Researcher: The target is a UspA domain-containing protein from Halobacteria.

Target sequence: MKILAPVDSSERSREALRFAAEMVRAFGGELHAVHITDVRGSHTEELLDKARAVLDEEGIEEDPEVVMNLTLHRPRASDRVGRDILRVAAEEECDHIVMGHYGDGRIGRAILGSAAETVVRAAEIPVTIIP

Starting minibinder: RRLRARVRVGRSADDPDRLVVSVTVDGETATGPADDDGILMVDARDHDGSEVIFAAPVDKDAPPREYEFYFDDPSSLVAITLALAEVAAPIRPR

The predicted pose of the binder on its target:
């Protein structure tokens, strides 16, 4: 099992990262935490530090990775991030995506217009969402 | 402790063309039908209100099957998710 876990500054993304780490402990495999951004600055280093802390607590040796999003011509950030998540999952041959969602609960209207919606609609692999 | 997960792939009694997947872990059950786009969607919730949403592409022609898995002491939602992921693996070539 090879899990891709997108991370950002949200608590929900860190909850998703913990969930993915527990999956790896229970089943075995690899966990890849990635942050996709078009700008790398001090806020990026802070979120990486928080993600590293979660991985350390869970006993995961690999470091969070930054992937630069250079797609500038799409009007919605959620579309860009979602498509880049799918691209990274394919490039790294991941077989599962575990990610957070900033909306309330249910699939459908609650995830409409989010990166999670983009990923779910286009994924060729399983996707687990922590709402 | 070891957690037993039982996964069933079957058909809806009300719509035999619709694939249905269910997972039972320690008496907790999550069920999701595949929609017309061939996406299995399962909303799993445990008794403390924690929630996980699982989505995967599925082959509408998948045969009925039952699987049994054992996991080392994960939460119920993690066990449900792992069992669902194993069902999705046979639908997708390795």

Modeller: All structures and binding effects here are model predictions, so experiments might show something different.

Researcher: What does p.Ala56Met/p.Asp72Ile/p.Arg92Asn do to the binder in the first round?

Modeller: It is predicted to diminish binding greatly, so the starting design remains the incumbent. Binder Ala56, on strand 5, rests against target Pro126, Asp72 on strand 6 grazes target Ala26, and loop residue Arg92 has no steady partner. The variant cannot be placed reliably, leaving its contacts unknown. Methionine may crowd the site, but the substitutions cannot be judged separately.

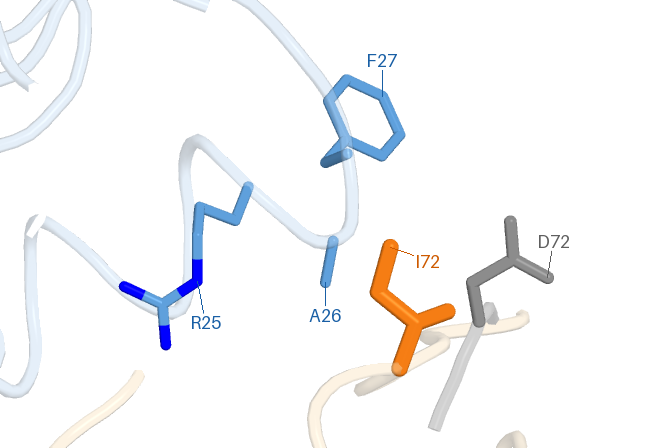
Binder substitution p.Asp72Ile is overlaid on the earlier pose, with the old side chain gray, the new one orange, and target Arg25, Ala26 and Phe27 blue. Here and below, any dashes link polar atoms that lie close in one sampled model; the description keeps to bonds found in a majority of the models.

Researcher: What about p.Ala55Val/p.Thr81Val/p.Glu86Thr?

Modeller: Predicted affinity decreases sharply. Binder Ala55 packs against target Val120 and forms a backbone hydrogen bond with target Val127. On the binder's helix, Thr81 meets target Phe19, Met23 and Thr128, while Glu86 brushes target Phe27. No dependable pose emerges afterward. Valine generally suits strands, but it may be too bulky at position 55.

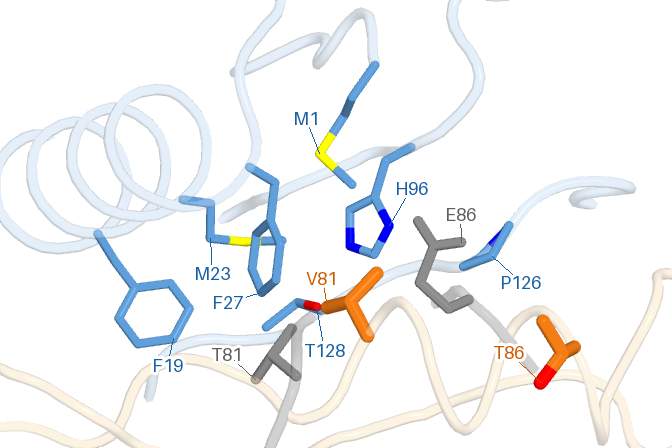
Substitutions p.Thr81Val/p.Glu86Thr appear with target Phe19, Met23, Phe27 and Thr128.

Researcher: How does p.Phe54Lys/p.Phe71Asp fare?

Modeller: It is computed to be highly unfavorable. Binder Phe54, on strand 5, lies against target Pro126, and Phe71, on strand 6, lightly touches target Ala26 and Phe27. The variant's placement is uncertain. Both substitutions exchange an aromatic ring for a charge, which is probably costly beside nonpolar groups that cannot replace its surrounding water.

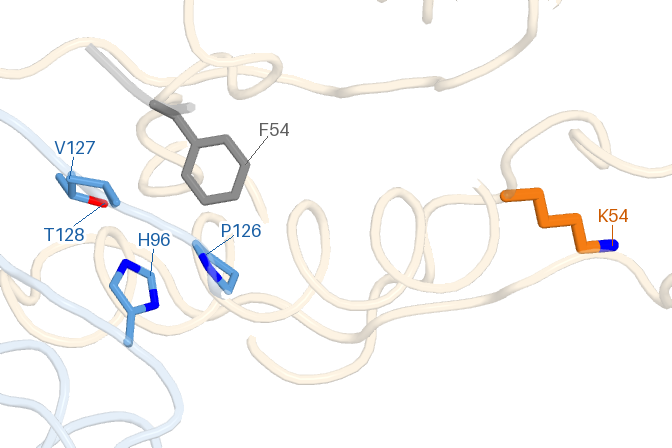
Substitution p.Phe54Lys is laid onto the earlier pose near target His96, Pro126 and Thr128.

Researcher: And p.Ala55Asn/p.Pro57Tyr/p.Asp72Ile?

Modeller: It underperforms badly in silico. In the incumbent, Ala55 pairs with the target's strand, Pro57 sits against target Glu124, and Asp72 skims target Ala26. The new contacts cannot be read with confidence. Asparagine would bring a polar amide toward target Val120, and tyrosine replaces a compact, rigid residue with a bulky one, so either might disturb strand 5.

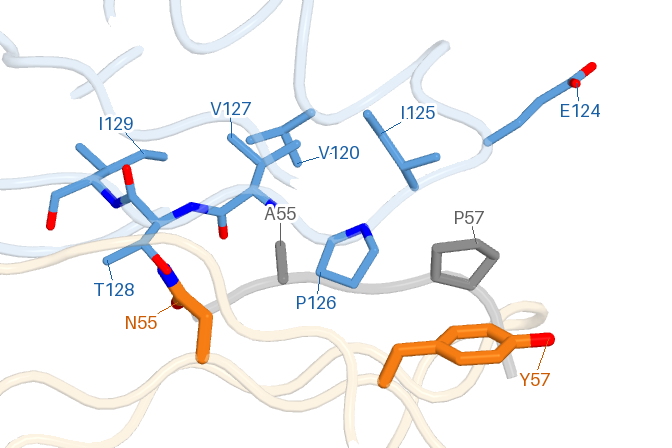
Substitutions p.Ala55Asn/p.Pro57Tyr are superimposed on the earlier pose beside target Val120, Glu124 and Val127.

Researcher: Round five brings p.Phe54Ile/p.Ala56Tyr/p.Ser75Lys. What happens?

Modeller: The predicted effect is strongly negative. Binder Ile54 loses the phenylalanine's packing against target Pro126 and only grazes target Val127 and Thr128, though Tyr56 keeps its position's contact with that proline. In the binder's loop, Ser75 has a backbone hydrogen bond to target Glu22, whereas Lys75 finds no steady partner. Binder Val52 and Phe71 gain packing against target Ile130 and Phe27, respectively, which apparently does not compensate.

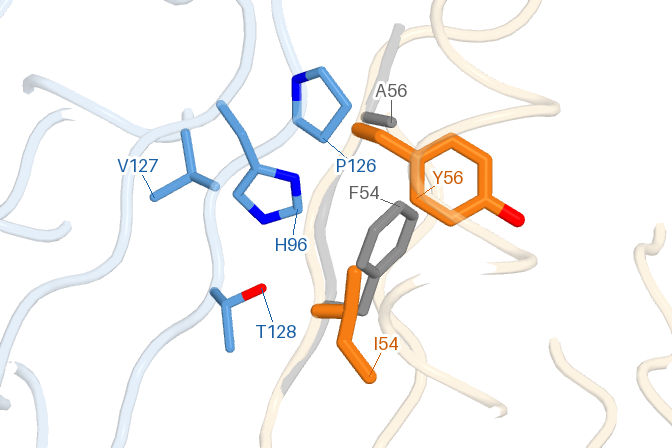
Substitutions p.Phe54Ile/p.Ala56Tyr are shown with target His96, Pro126, Val127 and Thr128.

Researcher: What comes of p.Ile53Val/p.Phe71Tyr/p.Arg92Gln?

Modeller: Predicted affinity decreases steeply. Binder Ile53 shares a backbone hydrogen bond with target Ile129 and packs against target Pro131. The variant has no trustworthy pose. Valine could keep the backbone bond but offers less nonpolar surface, and tyrosine would add a hydroxyl near target Ala26 and Phe27. Binder Arg92 has no lasting contact to lose.

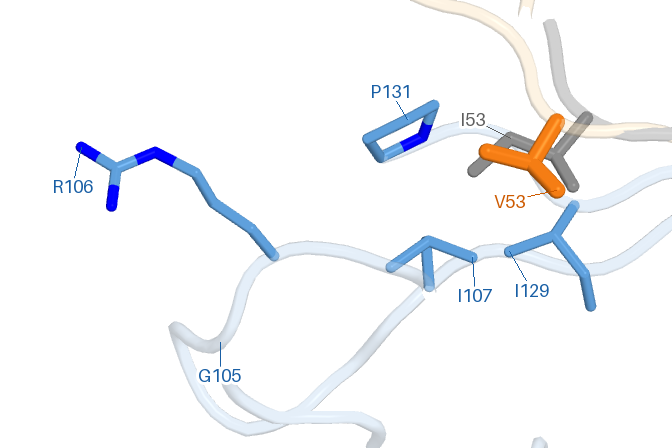
Substitution p.Ile53Val is drawn with target Ile107, Ile129 and Pro131.

Researcher: What is the result for p.Leu77Glu/p.Leu82Gly?

Modeller: This pair is computed to be very unfavorable. Both leucines belong to the binder's helix, where Leu77 covers target Phe19 and Leu82 nestles among target Met1, Met23 and Phe27. No clear arrangement is predicted afterward. Glutamate would put charge against a hydrophobic patch, while glycine removes a packing side chain and may loosen the helix.

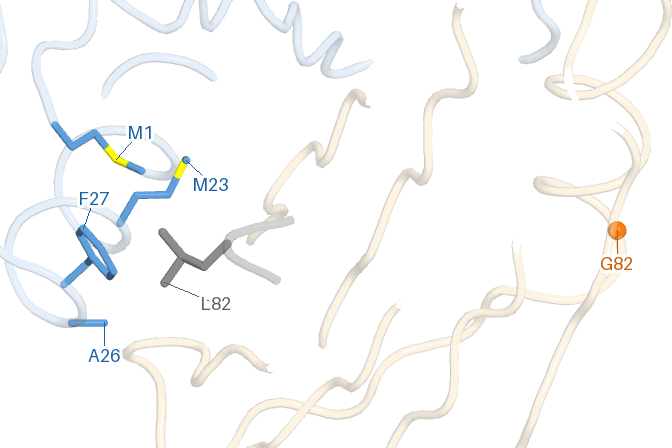
Substitution p.Leu82Gly is overlaid on the earlier pose among target Met1, Met23 and Phe27.

Researcher: And for p.Glu51Gln/p.Val78Ala/p.Glu86Pro?

Modeller: It is predicted to diminish binding severely. Binder Glu51 leans on target Pro131, Val78 fits against target Phe19, Glu22 and Met23, and Glu86 just reaches target Phe27. Where the variant sits is unresolved. Alanine might leave a gap between the helices, and proline, lacking a backbone amide hydrogen, might distort the binder's helix.

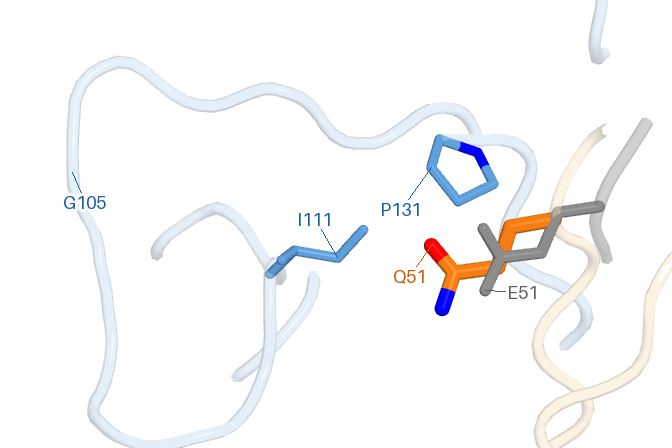
Substitution p.Glu51Gln appears beside target Gly105, Ile111 and Pro131.

Researcher: How does p.Ile53Val/p.Phe54Tyr/p.Glu86Arg compare with the incumbent?

Modeller: It underperforms by a wide margin in silico. The incumbent's Ile53 and Phe54 pack against target Pro131 and Pro126, respectively, and the variant yields no reliable contacts to compare. Strand 5 may be sensitive even to conservative changes, although the charge reversal at binder position 86, near target Phe27, could also matter.

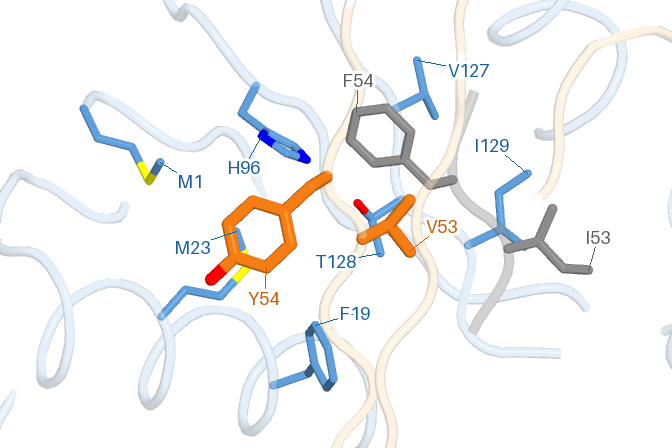
Substitutions p.Ile53Val/p.Phe54Tyr are laid onto the earlier pose with target His96, Val127, Thr128 and Ile129.

Researcher: Round ten is p.Glu51Tyr/p.Phe54Tyr. What is predicted?

Modeller: A large decrease in affinity is predicted. Binder Glu51 and Phe54 touch target Pro131 and Pro126, which flank the target's strand, and the tyrosine variant cannot be positioned with confidence. An added hydroxyl may be hard to accommodate at position 54. Every replacement of binder Phe54 so far fares poorly, but each comes with other substitutions.

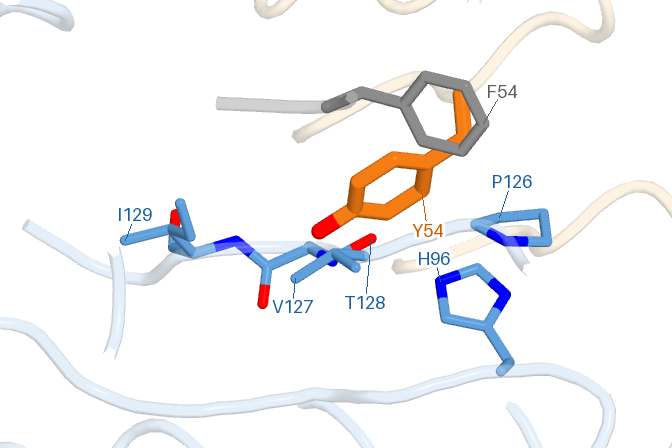
Substitution p.Phe54Tyr is superimposed on the earlier pose near target His96, Pro126 and Thr128.

Researcher: What about p.Met41Glu/p.Asp43Thr, on binder strand 4?

Modeller: The predicted effect is negative and large. Binder Met41 only brushes target Ile107 and Val120, Asp43 has no steady contact, and the variant lacks a credible pose. Such light contacts explain little, though a new charge near nonpolar residues could be costly.

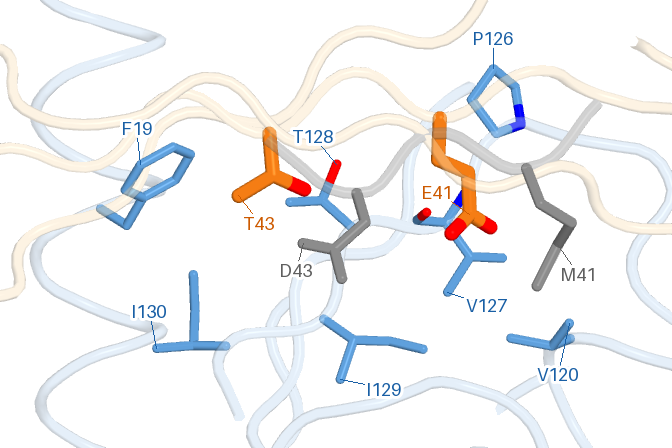
Substitutions p.Met41Glu/p.Asp43Thr are overlaid on the earlier pose with target Val120, Val127 and Ile129.

Researcher: And p.Arg45Gln/p.Asp46Gly, on the same strand?

Modeller: The pair is predicted to boost binding, and this design becomes the incumbent. Neither position holds a steady contact with the target before or after. Elsewhere, binder Phe54 gains packing against target His96. The effect may be indirect, perhaps through a small adjustment of the binder's sheet, and neither substitution can take the credit alone.

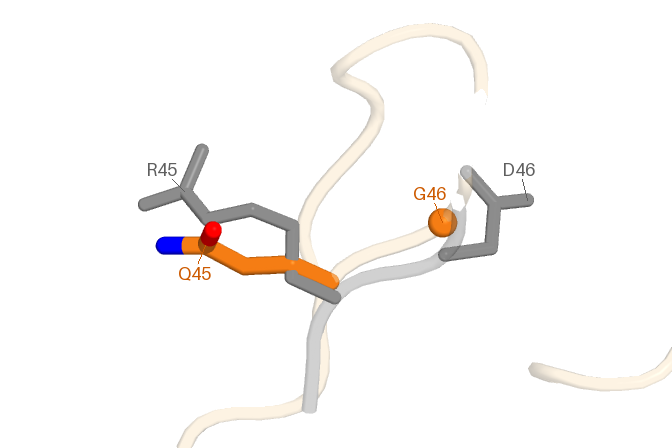
Substitutions p.Arg45Gln/p.Asp46Gly are shown with no target residue near enough to draw.

Researcher: From that incumbent, what does p.Asp43Pro/p.His47Asp do?

Modeller: It is computed to be strongly unfavorable, so it is not kept. Neither binder Asp43 nor loop residue His47 steadily touches the target, and the variant's pose is uncertain, so contacts do not explain the result. Proline might disrupt backbone hydrogen bonding in strand 4.

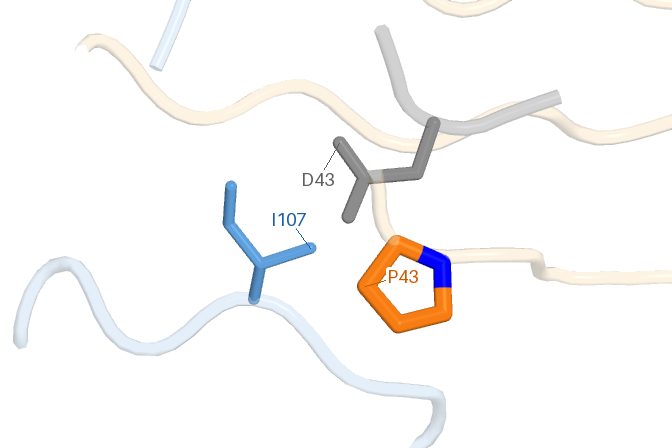
Substitution p.Asp43Pro is drawn with target Ile107.

Researcher: How does p.Gln45Arg/p.Asp72Glu/p.Thr81Val turn out?

Modeller: Predicted affinity increases, and all three substitutions pass into the new incumbent. The binder's restored Arg45 has no steady target contact, and Glu72 grazes target Ala26 just as aspartate does. Binder Val81 keeps threonine's partners, target Phe19, Met23 and Thr128, while binder Ser75 gains a further hydrogen bond to target Glu22.

Valine has threonine's shape with a methyl in place of the hydroxyl, which plausibly suits this largely hydrophobic patch. Its contribution is not isolated, however. It also appears in round two, where its companions may account for the predicted loss.

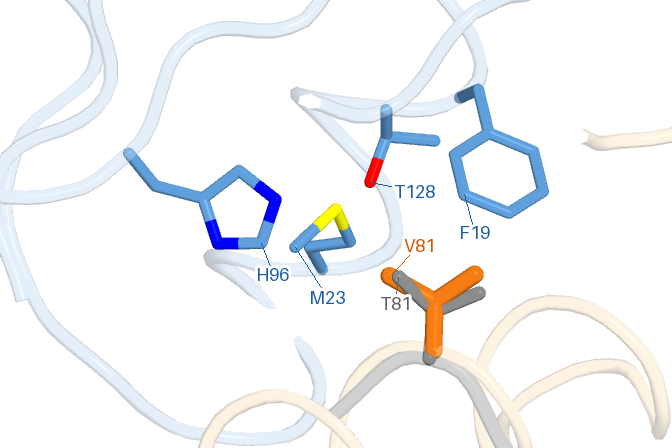
Substitution p.Thr81Val appears among target Phe19, Met23, His96 and Thr128.

Researcher: What follows from p.Ile53Tyr/p.Glu72Asp/p.Leu82Pro?

Modeller: The variant underperforms heavily in silico, and the incumbent stays. Binder Ile53 engages target Ile129 and Pro131, Glu72 skims target Ala26, and Leu82 covers target Met1, Met23 and Phe27. No convincing complex is predicted afterward. Tyrosine may crowd the paired strands, and proline may both bend the helix and give up leucine's packing.

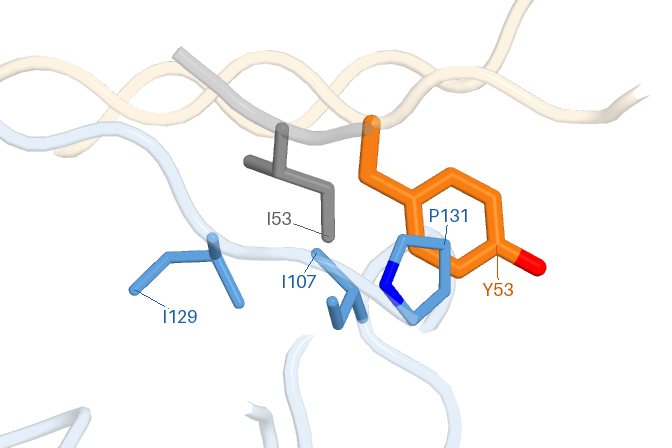
Substitution p.Ile53Tyr is shown beside target Ile107, Ile129 and Pro131.

Researcher: And p.Ser75Asp/p.Val78Thr?

Modeller: Predicted affinity is essentially unchanged, so the incumbent is retained. Binder Asp75 loses serine's hydrogen bonds to target Glu22 and only brushes it. Binder Thr78 still packs against target Glu22 and Met23, but no longer against Phe19. The contacts do not explain why these losses are tolerated, though threonine does preserve valine's branched shape.

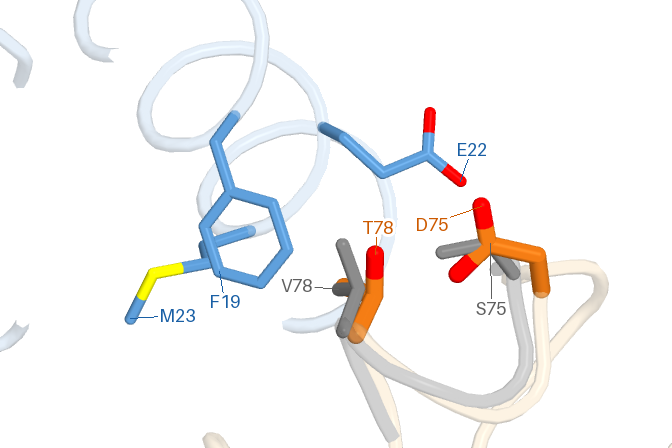
Substitutions p.Ser75Asp/p.Val78Thr are drawn with target Phe19, Glu22 and Met23.

Researcher: Which design is best overall?

Modeller: The incumbent from round fourteen, which far outperforms the starting design in silico. Position 45 is arginine again, so the net change is p.Asp46Gly/p.Asp72Glu/p.Thr81Val.

Final sequence: RRLRARVRVGRSADDPDRLVVSVTVDGETATGPADDDGILMVDARGHDGSEVIFAAPVDKDAPPREYEFYFEDPSSLVAIVLALAEVAAPIRPR

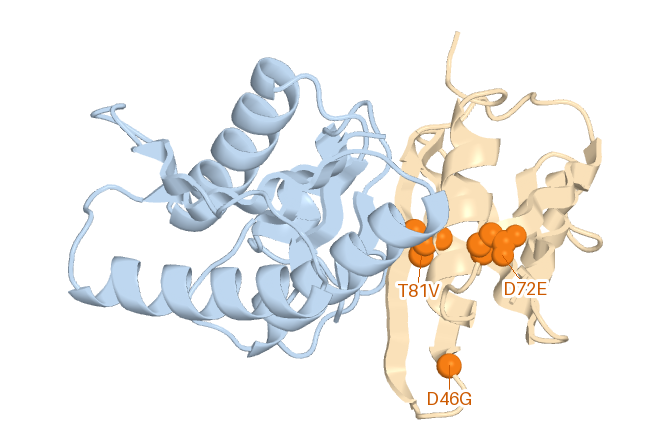
The whole final complex shows the target in pale blue and the binder in pale orange, with side chains that differ from the start as orange spheres.

Researcher: What does this target want from a binder?

Modeller: The predictions favor a strand that pairs with the target's strand, with binder Ile53 and Ala55 bonding through the backbone to target Ile129 and Val127. Its preferred side chains are nonpolar: branched at 52 and 53, phenylalanine at 54 against target His96 and Pro126, and compact at 55 to 57.

They also favor a hydrophobic helix face, with binder Leu77, Val78, Val81 and Leu82 covering target Phe19, Met23 and Phe27, joined by binder Phe71. Among the polar contacts, binder Asp35 and Asp37 form salt bridges with target Arg121, although no round tests them. Binder Ser75 hydrogen bonds to target Glu22, but aspartate there is tolerated together with threonine at 78.

The predictions disfavor combinations that put charge against the nonpolar patches, add bulk along the pairing strand, strip side chains from the helix face, or introduce proline into a helix or strand. These remain inferences, since every round changes several residues. The predicted gains come with the pairing strand left intact, and with changes that are either conservative or outside the direct contacts.